The target was a J domain-containing protein from Candidatus Altarchaeota, possibly one domain of a longer chain. The site was a largely helical surface, rich in charged side chains, together with its adjoining loops.

Target: MESDNFEQIDKARKSLNLGETATLKEIKEAYRELVKRYHPDRYKGRKKKEFEERMKEINKAYKLIMEYCENYRYSFTKKGVEDFYSKYMKGFQEDWMWGPGKENKEIKKDDYRGI

Starting antibody Fv: VH: EVQLVESGGGLIQPGGSLRLSCVVSGFKVSDYAMSWIRQAPGKGLEWVSVIDGADFIDYADSVKGRFTISRDSSQNTLYLQMNSLRAEDTAVYYCARTYRGLDAWGQGTLVTVSS VL: DIQMTQSPSPLSASVGDRVTITCQASQDIEDDLNWYQQKPGKAPKLLIHDATTLQAGVPSRFSGSGSGTDFTFTISSLQPEDIATYYCQQSSDVALTFGGGTKVEIK

Backbone model:
């Protein structure tokens, strides 16, 4: 259970095509997209079997990531809430009209995953 | 900043082989689904191959069996090995990252297959 | 494979005109449609993903609409820098397919 939890999470997020950070909304959207794309009922023969195997992997990865998220402790203190909105609104406000496509100098290492 | 730089294109005779490289920076090549897209002179865009974060691989029917996609995480590089080249493989080859669309592209490398 | 049919091609319009490009998928792809701009000698640039969502930094004169099989890309007021070829692309299937492109010219 505890052995190499990072390796398990790292494999799972890569399986869902997630960067090193993601919002819960982004995680759910990535999963929905992969389930649609790899749904085996859309294919026949060998491709159907390959996508069944990929789909099992997608589902296992999503379960693990969601368990990680469900056990995450969110802060409801004044400071915790203010700190969250300062970080969230800073990135969002700096890209107020159009976001990073205007100028990529707002993109930091943690933002490379399309946040 | 996110950058993708393709190399390895050139002039080759039919039946020949080339290996294209795409060196990425600003993100890990293993963290995202990566695709090769090609564009024949004066023509539209055609998807060639994908490798996703779980190393699932697929190819367009027109190149299956002749082209091999791979990546090397230690060099942060995506590859396309192209064998048994044909005149109809003549195109600019782009590497692209997939995150809610093909959100980052290289500038491309030209492959010309001519007698 | 899912076929993507784009129209018109080509398209001529004046600066300030409203430009509309349509894209039709051969089967229901829900909202799994992206739009790209490609200028001569350059790589394509993603403008819109999932039919309607603008990429960060894309001007608000660009918009997308539609779902299912019929999609529309609109430039509300054409600017000189918008001269390019525009492509739609479906991502509903692993095998991605693009429309044939619409070259937008000033005249």
């Amino acid at each position: 259970m505890e052995s190499d939890n990072f390796e398990q999470i790292d494999k799972a997020r890569k399986s869902l095509n997630l960067g090193e950070t993601a919002t819960l909304k982004e995680i759910k959207e990535a999963y929905r997209e992969l389930v649609k794309r790899y749904h085996p009922d859309r294919y026949k023969g060998r491709k159907k079997k390959e996508f069944e195997e990929r789909m099992k992997e997608i589902n296992k990865a999503y379960k693990l990531i969601m368990e990680y998220c469900e056990n995450y402790r969110y802060s409801f203190t004044k400071k915790g809430v203010e700190d969250f909105y300062s970080k969230y609104m800073k990135g969002f406000q700096e890209d107020w009209m159009w976001g990073p496509g205007k100028e990529n100098k707002e993109i930091k290492k943690d933002d490379y995953r399309g946040i | 900043e996110v950058q993708l730089v393709e190399s390895g294109g050139g002039l080759i005779q039919p039946g020949g082989s080339l290996r294209l490289s795409c060196v990425v920076s600003g993100f890990k090549v293993s963290d995202y689904a990566m695709s090769w897209i090609r564009q024949a002179p004066g023509k539209g865009l055609e998807w060639v191959s994908v490798i996703d974060g779980a190393d699932f691989i697929d190819y367009a029917d027109s190149v299956k069996g002749r082209f091999t996609i791979s990546r090397d995480s230690s060099q942060n590089t995506l590859y396309l090995q192209m064998n048994s080249l044909r005149a109809e493989d003549t195109a600019v080859y782009y590497c692209a990252r997939t995150y809610r669309g093909l959100d980052a592209w290289g500038q491309g490398t030209l492959v010309t297959v001519s007698s | 494979d899912i076929q993507m049919t784009q129209s018109p091609s080509p398209l001529s319009a004046s600066v300030g005109d409203r430009v509309t490009i349509t894209c039709q998928a051969s089967q229901d792809i829900e909202d799994d449609l992206n739009w790209y701009q490609q200028k001569p000698g350059k790589a394509p640039k993603l403008l819109i993903h999932d039919a309607t969502t603008l990429q960060a930094g894309v001007p608000s004169r660009f918009s997308g609409s539609g779902s299912g099989t019929d999609f529309t890309f609109t430039i509300s007021s054409l600017q000189p820098e918008d001269i390019a070829t525009y492509y739609c692309q479906q991502s509903s299937d692993v095998a991605l397919t693009f429309g044939g492109g619409t070259k937008v010219e000033i005249k």

All structures and binding outcomes here came from computational prediction, and none was measured experimentally. The prefixes H: and L: mark the antibody's heavy and light chains, target residues have no prefix, and numbering runs sequentially along each chain.

The first variant was L:D50K/L:V94Y. L:D50 in CDR-L2 lay near the like-charged E33, and L:V94 in CDR-L3 rested against R37, Y38 and F51. The pair was predicted to strengthen binding and was kept. The tyrosine retained the valine's partners and also reached Y43 and K47, probably filling that patch more completely. The lysine traded one like-charged neighbour for another, K36, so its contribution was unclear.

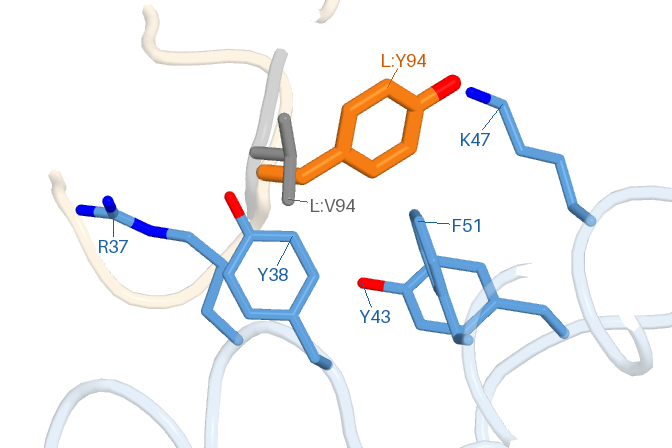
L:V94Y beside R37, Y38, Y43, K47 and F51, with the old side chain gray, the new one orange and target residues blue. Dashes in these pictures mark polar contacts in a single prediction; the description keeps to bonds found in a majority of the models.

H:Y32Q/L:S92Y changed a CDR-H1 tyrosine lying against G19 and a CDR-L3 serine that made a backbone hydrogen bond with R42. This variant came out ahead in the prediction and became the best design so far. In a shifted pose, L:Y92 kept the bond and leaned on K36 and R42, while H:Q32 only grazed N17, L18 and G19. H:G53 gained a backbone hydrogen bond with N17, and H:D58 replaced H:D52 as the salt-bridge partner of R54. The added packing may have helped, though neither mutation was tested alone.

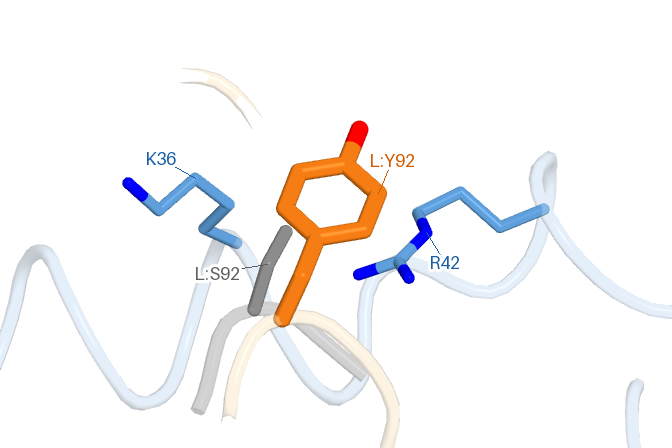
L:S92Y with K36 and R42.

H:R100F replaced a CDR-H3 arginine that formed a salt bridge with E29. The result was a better predicted binder and was carried forward. The ring lay across E26, E29, A30 and E33, suggesting that this acidic helix offered a useful nonpolar surface through its alanine and the carbon stems of its glutamates. Elsewhere, H:Y99 reached L18, and hydrogen bonds formed from H:Q32 to the N17 backbone and from L:H49 to E33.

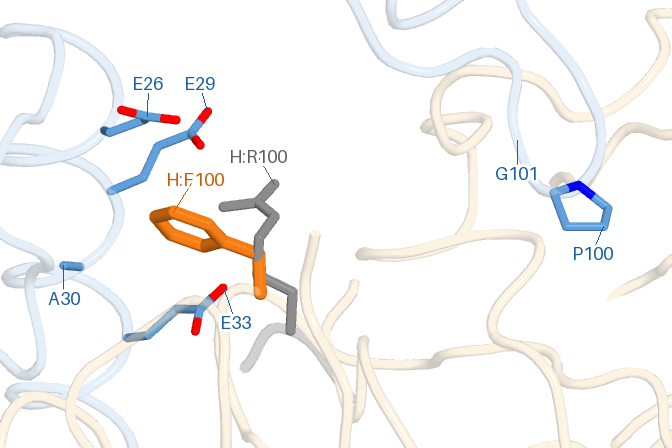
H:R100F with E26, E29, A30 and E33.

H:G53D/L:E30Q altered the CDR-H2 glycine bonded to N17 and a CDR-L1 glutamate salt-bridged to K36. It was predicted to bind far more weakly than the best design so far and was dropped. No reliable pose emerged, so the new contacts were unknown. Crowding near N17 and loss of the charge pair were both possible causes.

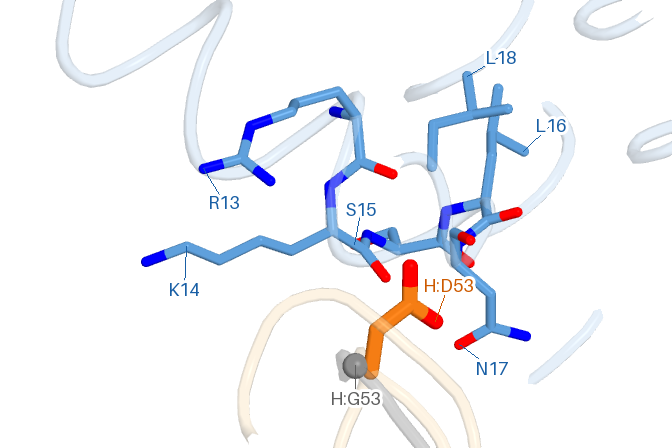
H:G53D laid onto the earlier pose, with target residues R13 to L18.

H:G53D was then tried alone, again at the glycine contacting N17. It too fell far behind in the prediction and could not be placed with confidence. This mutation was therefore enough for a large loss, perhaps because the close backbone approach left no room for a charged side chain.

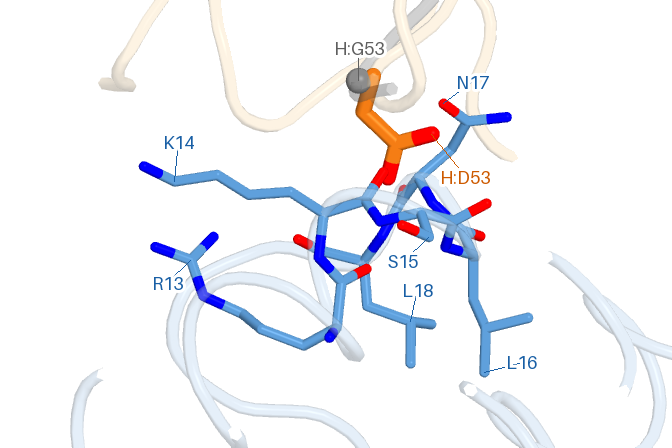
The single H:G53D variant overlaid on the earlier pose, beside R13 to L18.

H:F100R/L:D93E put arginine back in place of the ring on the acidic helix and lengthened a CDR-L3 aspartate hydrogen-bonded to Y43. It was a much poorer predicted binder. The pose moved, the arginine found no stable partner, and L:E93 touched Y43 without the hydrogen bond. Losing the ring's packing probably explained at least part of the drop.

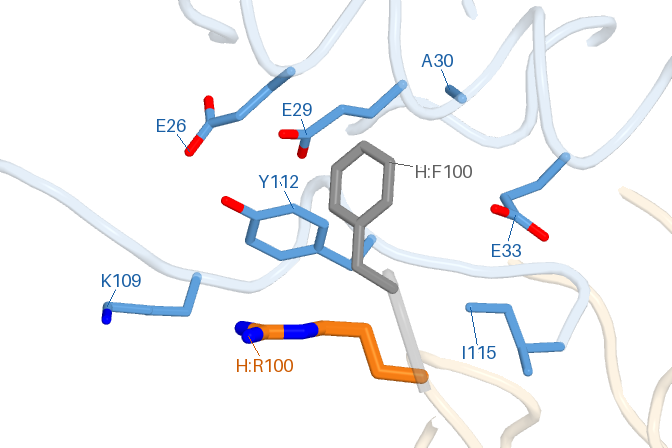
H:F100R with E26, E29, A30 and E33.

H:D58G removed a CDR-H2 carboxylate that paired with K47 and R54 but also lay near E50. The mutation was predicted to weaken binding. Glycine made no lasting contact, and although H:D52 picked up R54, the original salt bridges were apparently worth more than any relief from repulsion by E50.

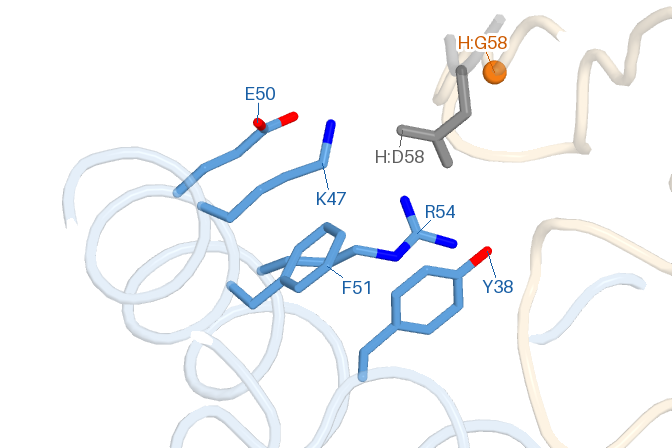
H:D58G with Y38, K47, E50, F51 and R54.

H:Q32D/L:H49Y changed the glutamine bonded to the N17 backbone and the framework histidine bonded to E33. Predicted binding was far weaker, and the model gave no dependable pose. Aspartate lacks glutamine's hydrogen-bond donor and tyrosine is bulkier than histidine, so either could have been responsible.

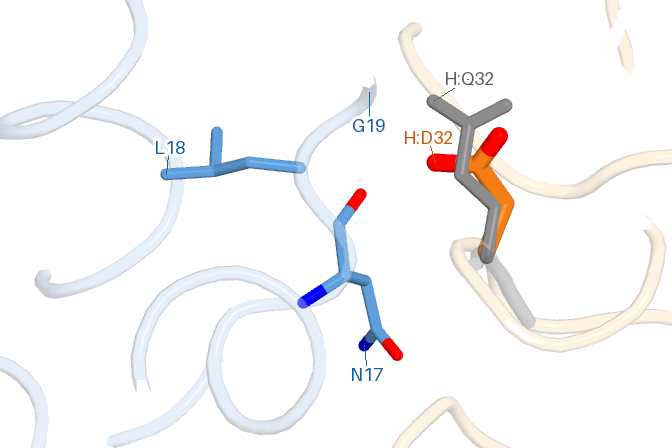
H:Q32D laid onto the earlier pose, with N17, L18 and G19.

H:I57P placed proline at a CDR-H2 position that made a backbone hydrogen bond with R54. The variant came out far behind in the prediction. That bond survived, so the local contact did not explain the result. However, H:Q32 lost its bond to N17, H:Y99 its packing with L18, and L:D31 its salt bridge with K36, possibly because proline's constraints disturbed the wider fit.

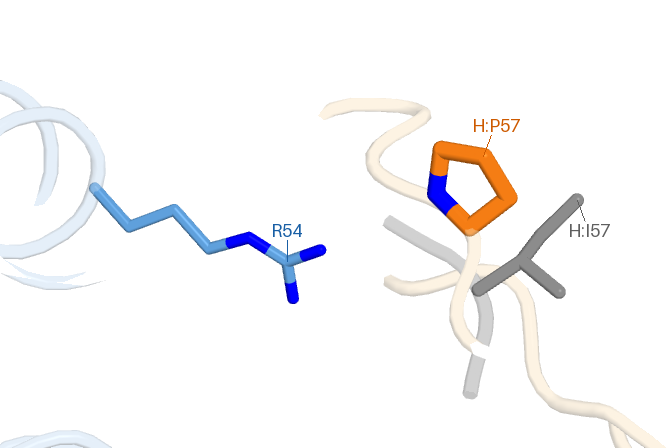
H:I57P beside R54.

H:A54P/L:D93V replaced a CDR-H2 alanine resting on S15 and the aspartate bonded to Y43. Together they were predicted to weaken binding greatly. In an altered pose, the proline touched K11, K14 and S15, and the valine met R42 and Y43. Neighbouring H:G53 lost its bond with N17, hinting that the new packing came at the expense of the loop's placement.

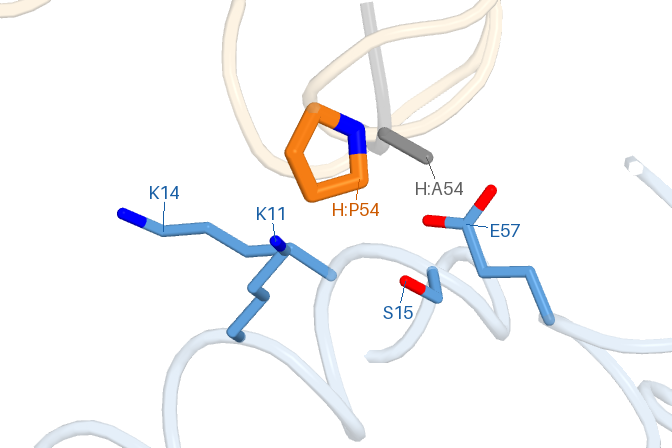
H:A54P with K11, K14, S15 and E57.

L:Y94V restored the starting valine where tyrosine spanned R37, Y38, Y43, K47 and F51. This was a poorer predicted binder. Valine no longer reached Y43 or K47, and as a single mutation it supported the inference that the tyrosine's greater reach was useful in itself.

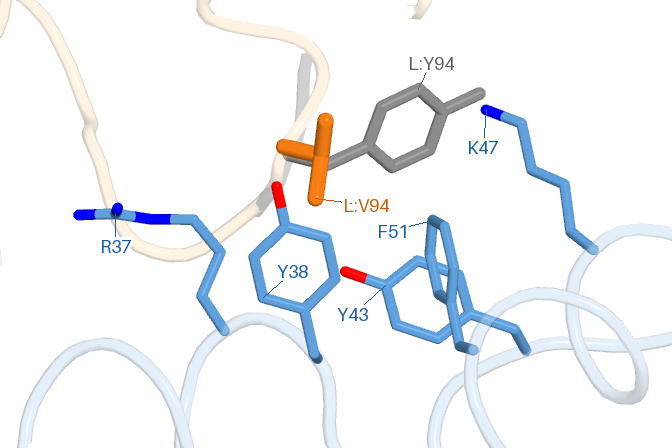
L:Y94V with R37, Y38, Y43, K47 and F51.

H:Q32R/H:Y99H exchanged the glutamine at the N17 backbone and a CDR-H3 tyrosine lying against L18 and E26. In the prediction it trailed the best design so far. Arginine preserved the bond to N17, whereas histidine held no consistent contact, making the lost tyrosine packing a plausible cause.

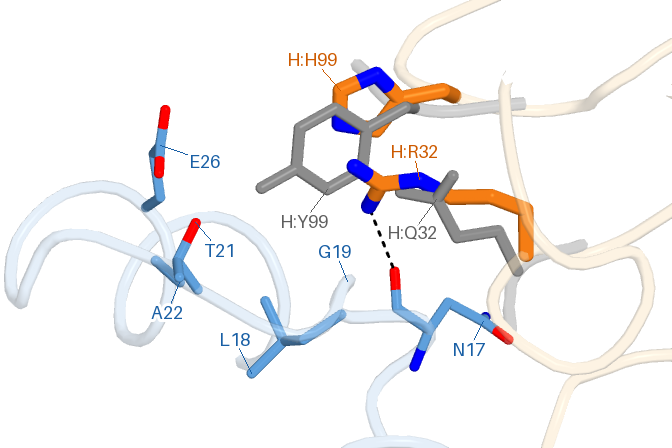
H:Q32R/H:Y99H with N17, L18, G19 and E26.

H:A54M lengthened the small side chain next to S15. The variant was predicted to bind much more weakly. Methionine kept S15, reached Y38, E57 and I58, and made a backbone hydrogen bond with R54. Yet the antibody shifted, losing the bonds from H:Q32 to N17 and from H:I57 to R54. The extra bulk seemed to displace a more favorable arrangement.

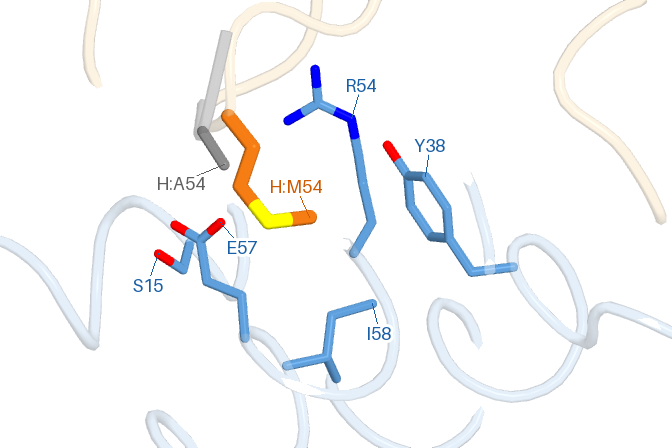
H:A54M with S15, Y38, R54, E57 and I58.

L:D32E/L:D93M changed a CDR-L1 aspartate salt-bridged to K36 and the aspartate bonded to Y43. Predicted binding was about the same, and the variant was not adopted. The pose shifted, with L:E32 leaving K36 for the vicinity of E33 and L:M93 settling against R42 and Y43. New packing may have offset the lost polar contacts.

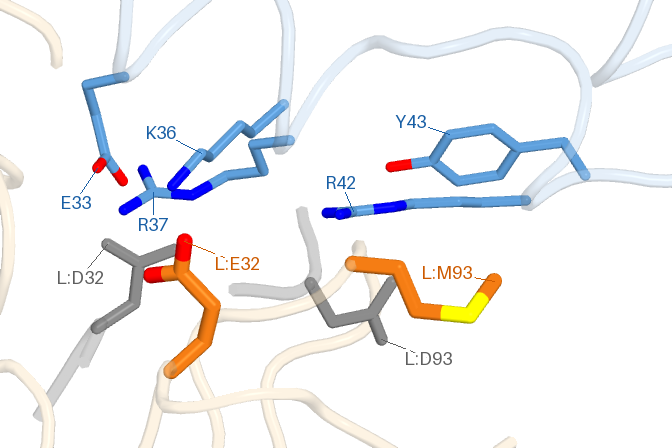
L:D32E/L:D93M with E33, K36, R37, R42 and Y43.

H:S30P/H:F100W altered a CDR-H1 serine that only brushed K14 and enlarged the ring covering E26, E29, A30 and E33. The prediction put this variant far behind. Proline remained at the margin of K14, while tryptophan, in a changed pose, kept E29 and E33 but lost E26 and A30. The larger ring may have fitted the helix less well, although proline could also have distorted its own loop.

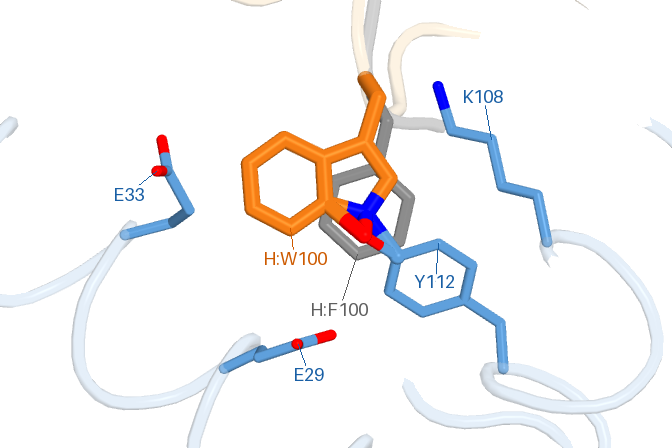
H:F100W with E29, E33, K108 and Y112, the old binder laid onto the new pose.

H:F100L/L:Y94F replaced the same phenylalanine on the acidic helix and removed the hydroxyl from the tyrosine spanning R37, Y38, Y43, K47 and F51. A far poorer predicted binder resulted. The pose moved and leucine touched only E29. L:F94 kept R37, Y38 and F51 and made a backbone hydrogen bond with Y43, but lost K47. Reduced coverage at either position could have contributed.

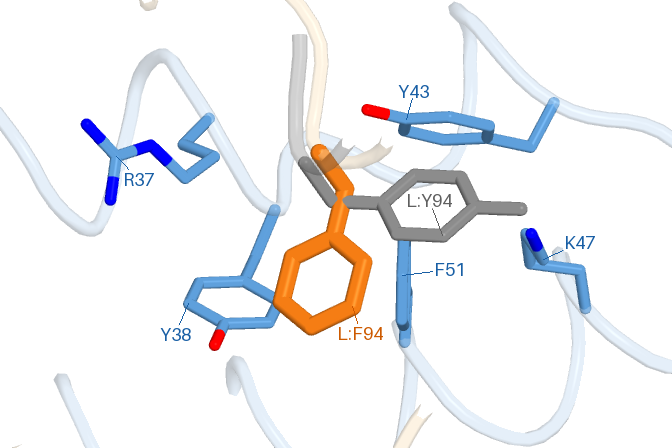
L:Y94F with R37, Y38, Y43, K47 and F51.

The best design overall was the third variant, carrying H:Y32Q/H:R100F/L:D50K/L:S92Y/L:V94Y. It was predicted to bind far more tightly than the starting antibody, with moderate confidence in the modelled interface.

Final design: VH: EVQLVESGGGLIQPGGSLRLSCVVSGFKVSDQAMSWIRQAPGKGLEWVSVIDGADFIDYADSVKGRFTISRDSSQNTLYLQMNSLRAEDTAVYYCARTYFGLDAWGQGTLVTVSS VL: DIQMTQSPSPLSASVGDRVTITCQASQDIEDDLNWYQQKPGKAPKLLIHKATTLQAGVPSRFSGSGSGTDFTFTISSLQPEDIATYYCQQSYDYALTFGGGTKVEIK

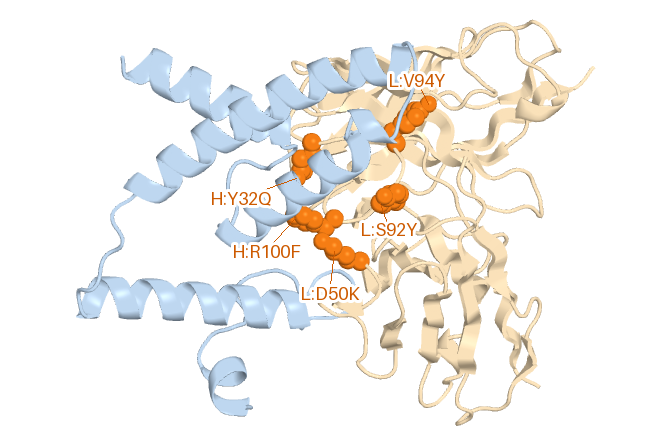
The final complex, with the target pale blue, the binder pale orange and side chains that differ from the start as orange spheres.

Overall, the predictions favored aromatic side chains on two patches: phenylalanine at H:100 along the E26 to E33 helix, and tyrosine at L:94 among R37, Y38, Y43, K47 and F51. Single mutations supported both. Tyrosines at H:99 and L:92 added packing, though they were tested only in pairs. Around these rings, the preferred design had aspartate at H:58 facing K47 and R54, acidic residues at L:30 to L:32 facing K36, and hydrogen-bonding side chains at H:32, L:49 and L:93, the last apparently replaceable in some settings.

In CDR-H2, the predictions favored small residues near S15 and N17, with glycine at H:53 and alanine at H:54. They argued against aspartate at H:53, methionine at H:54, proline at H:57 and removal of the H:58 side chain. Extra contacts at one position generally brought no predicted gain when the surrounding hydrogen bonds were lost.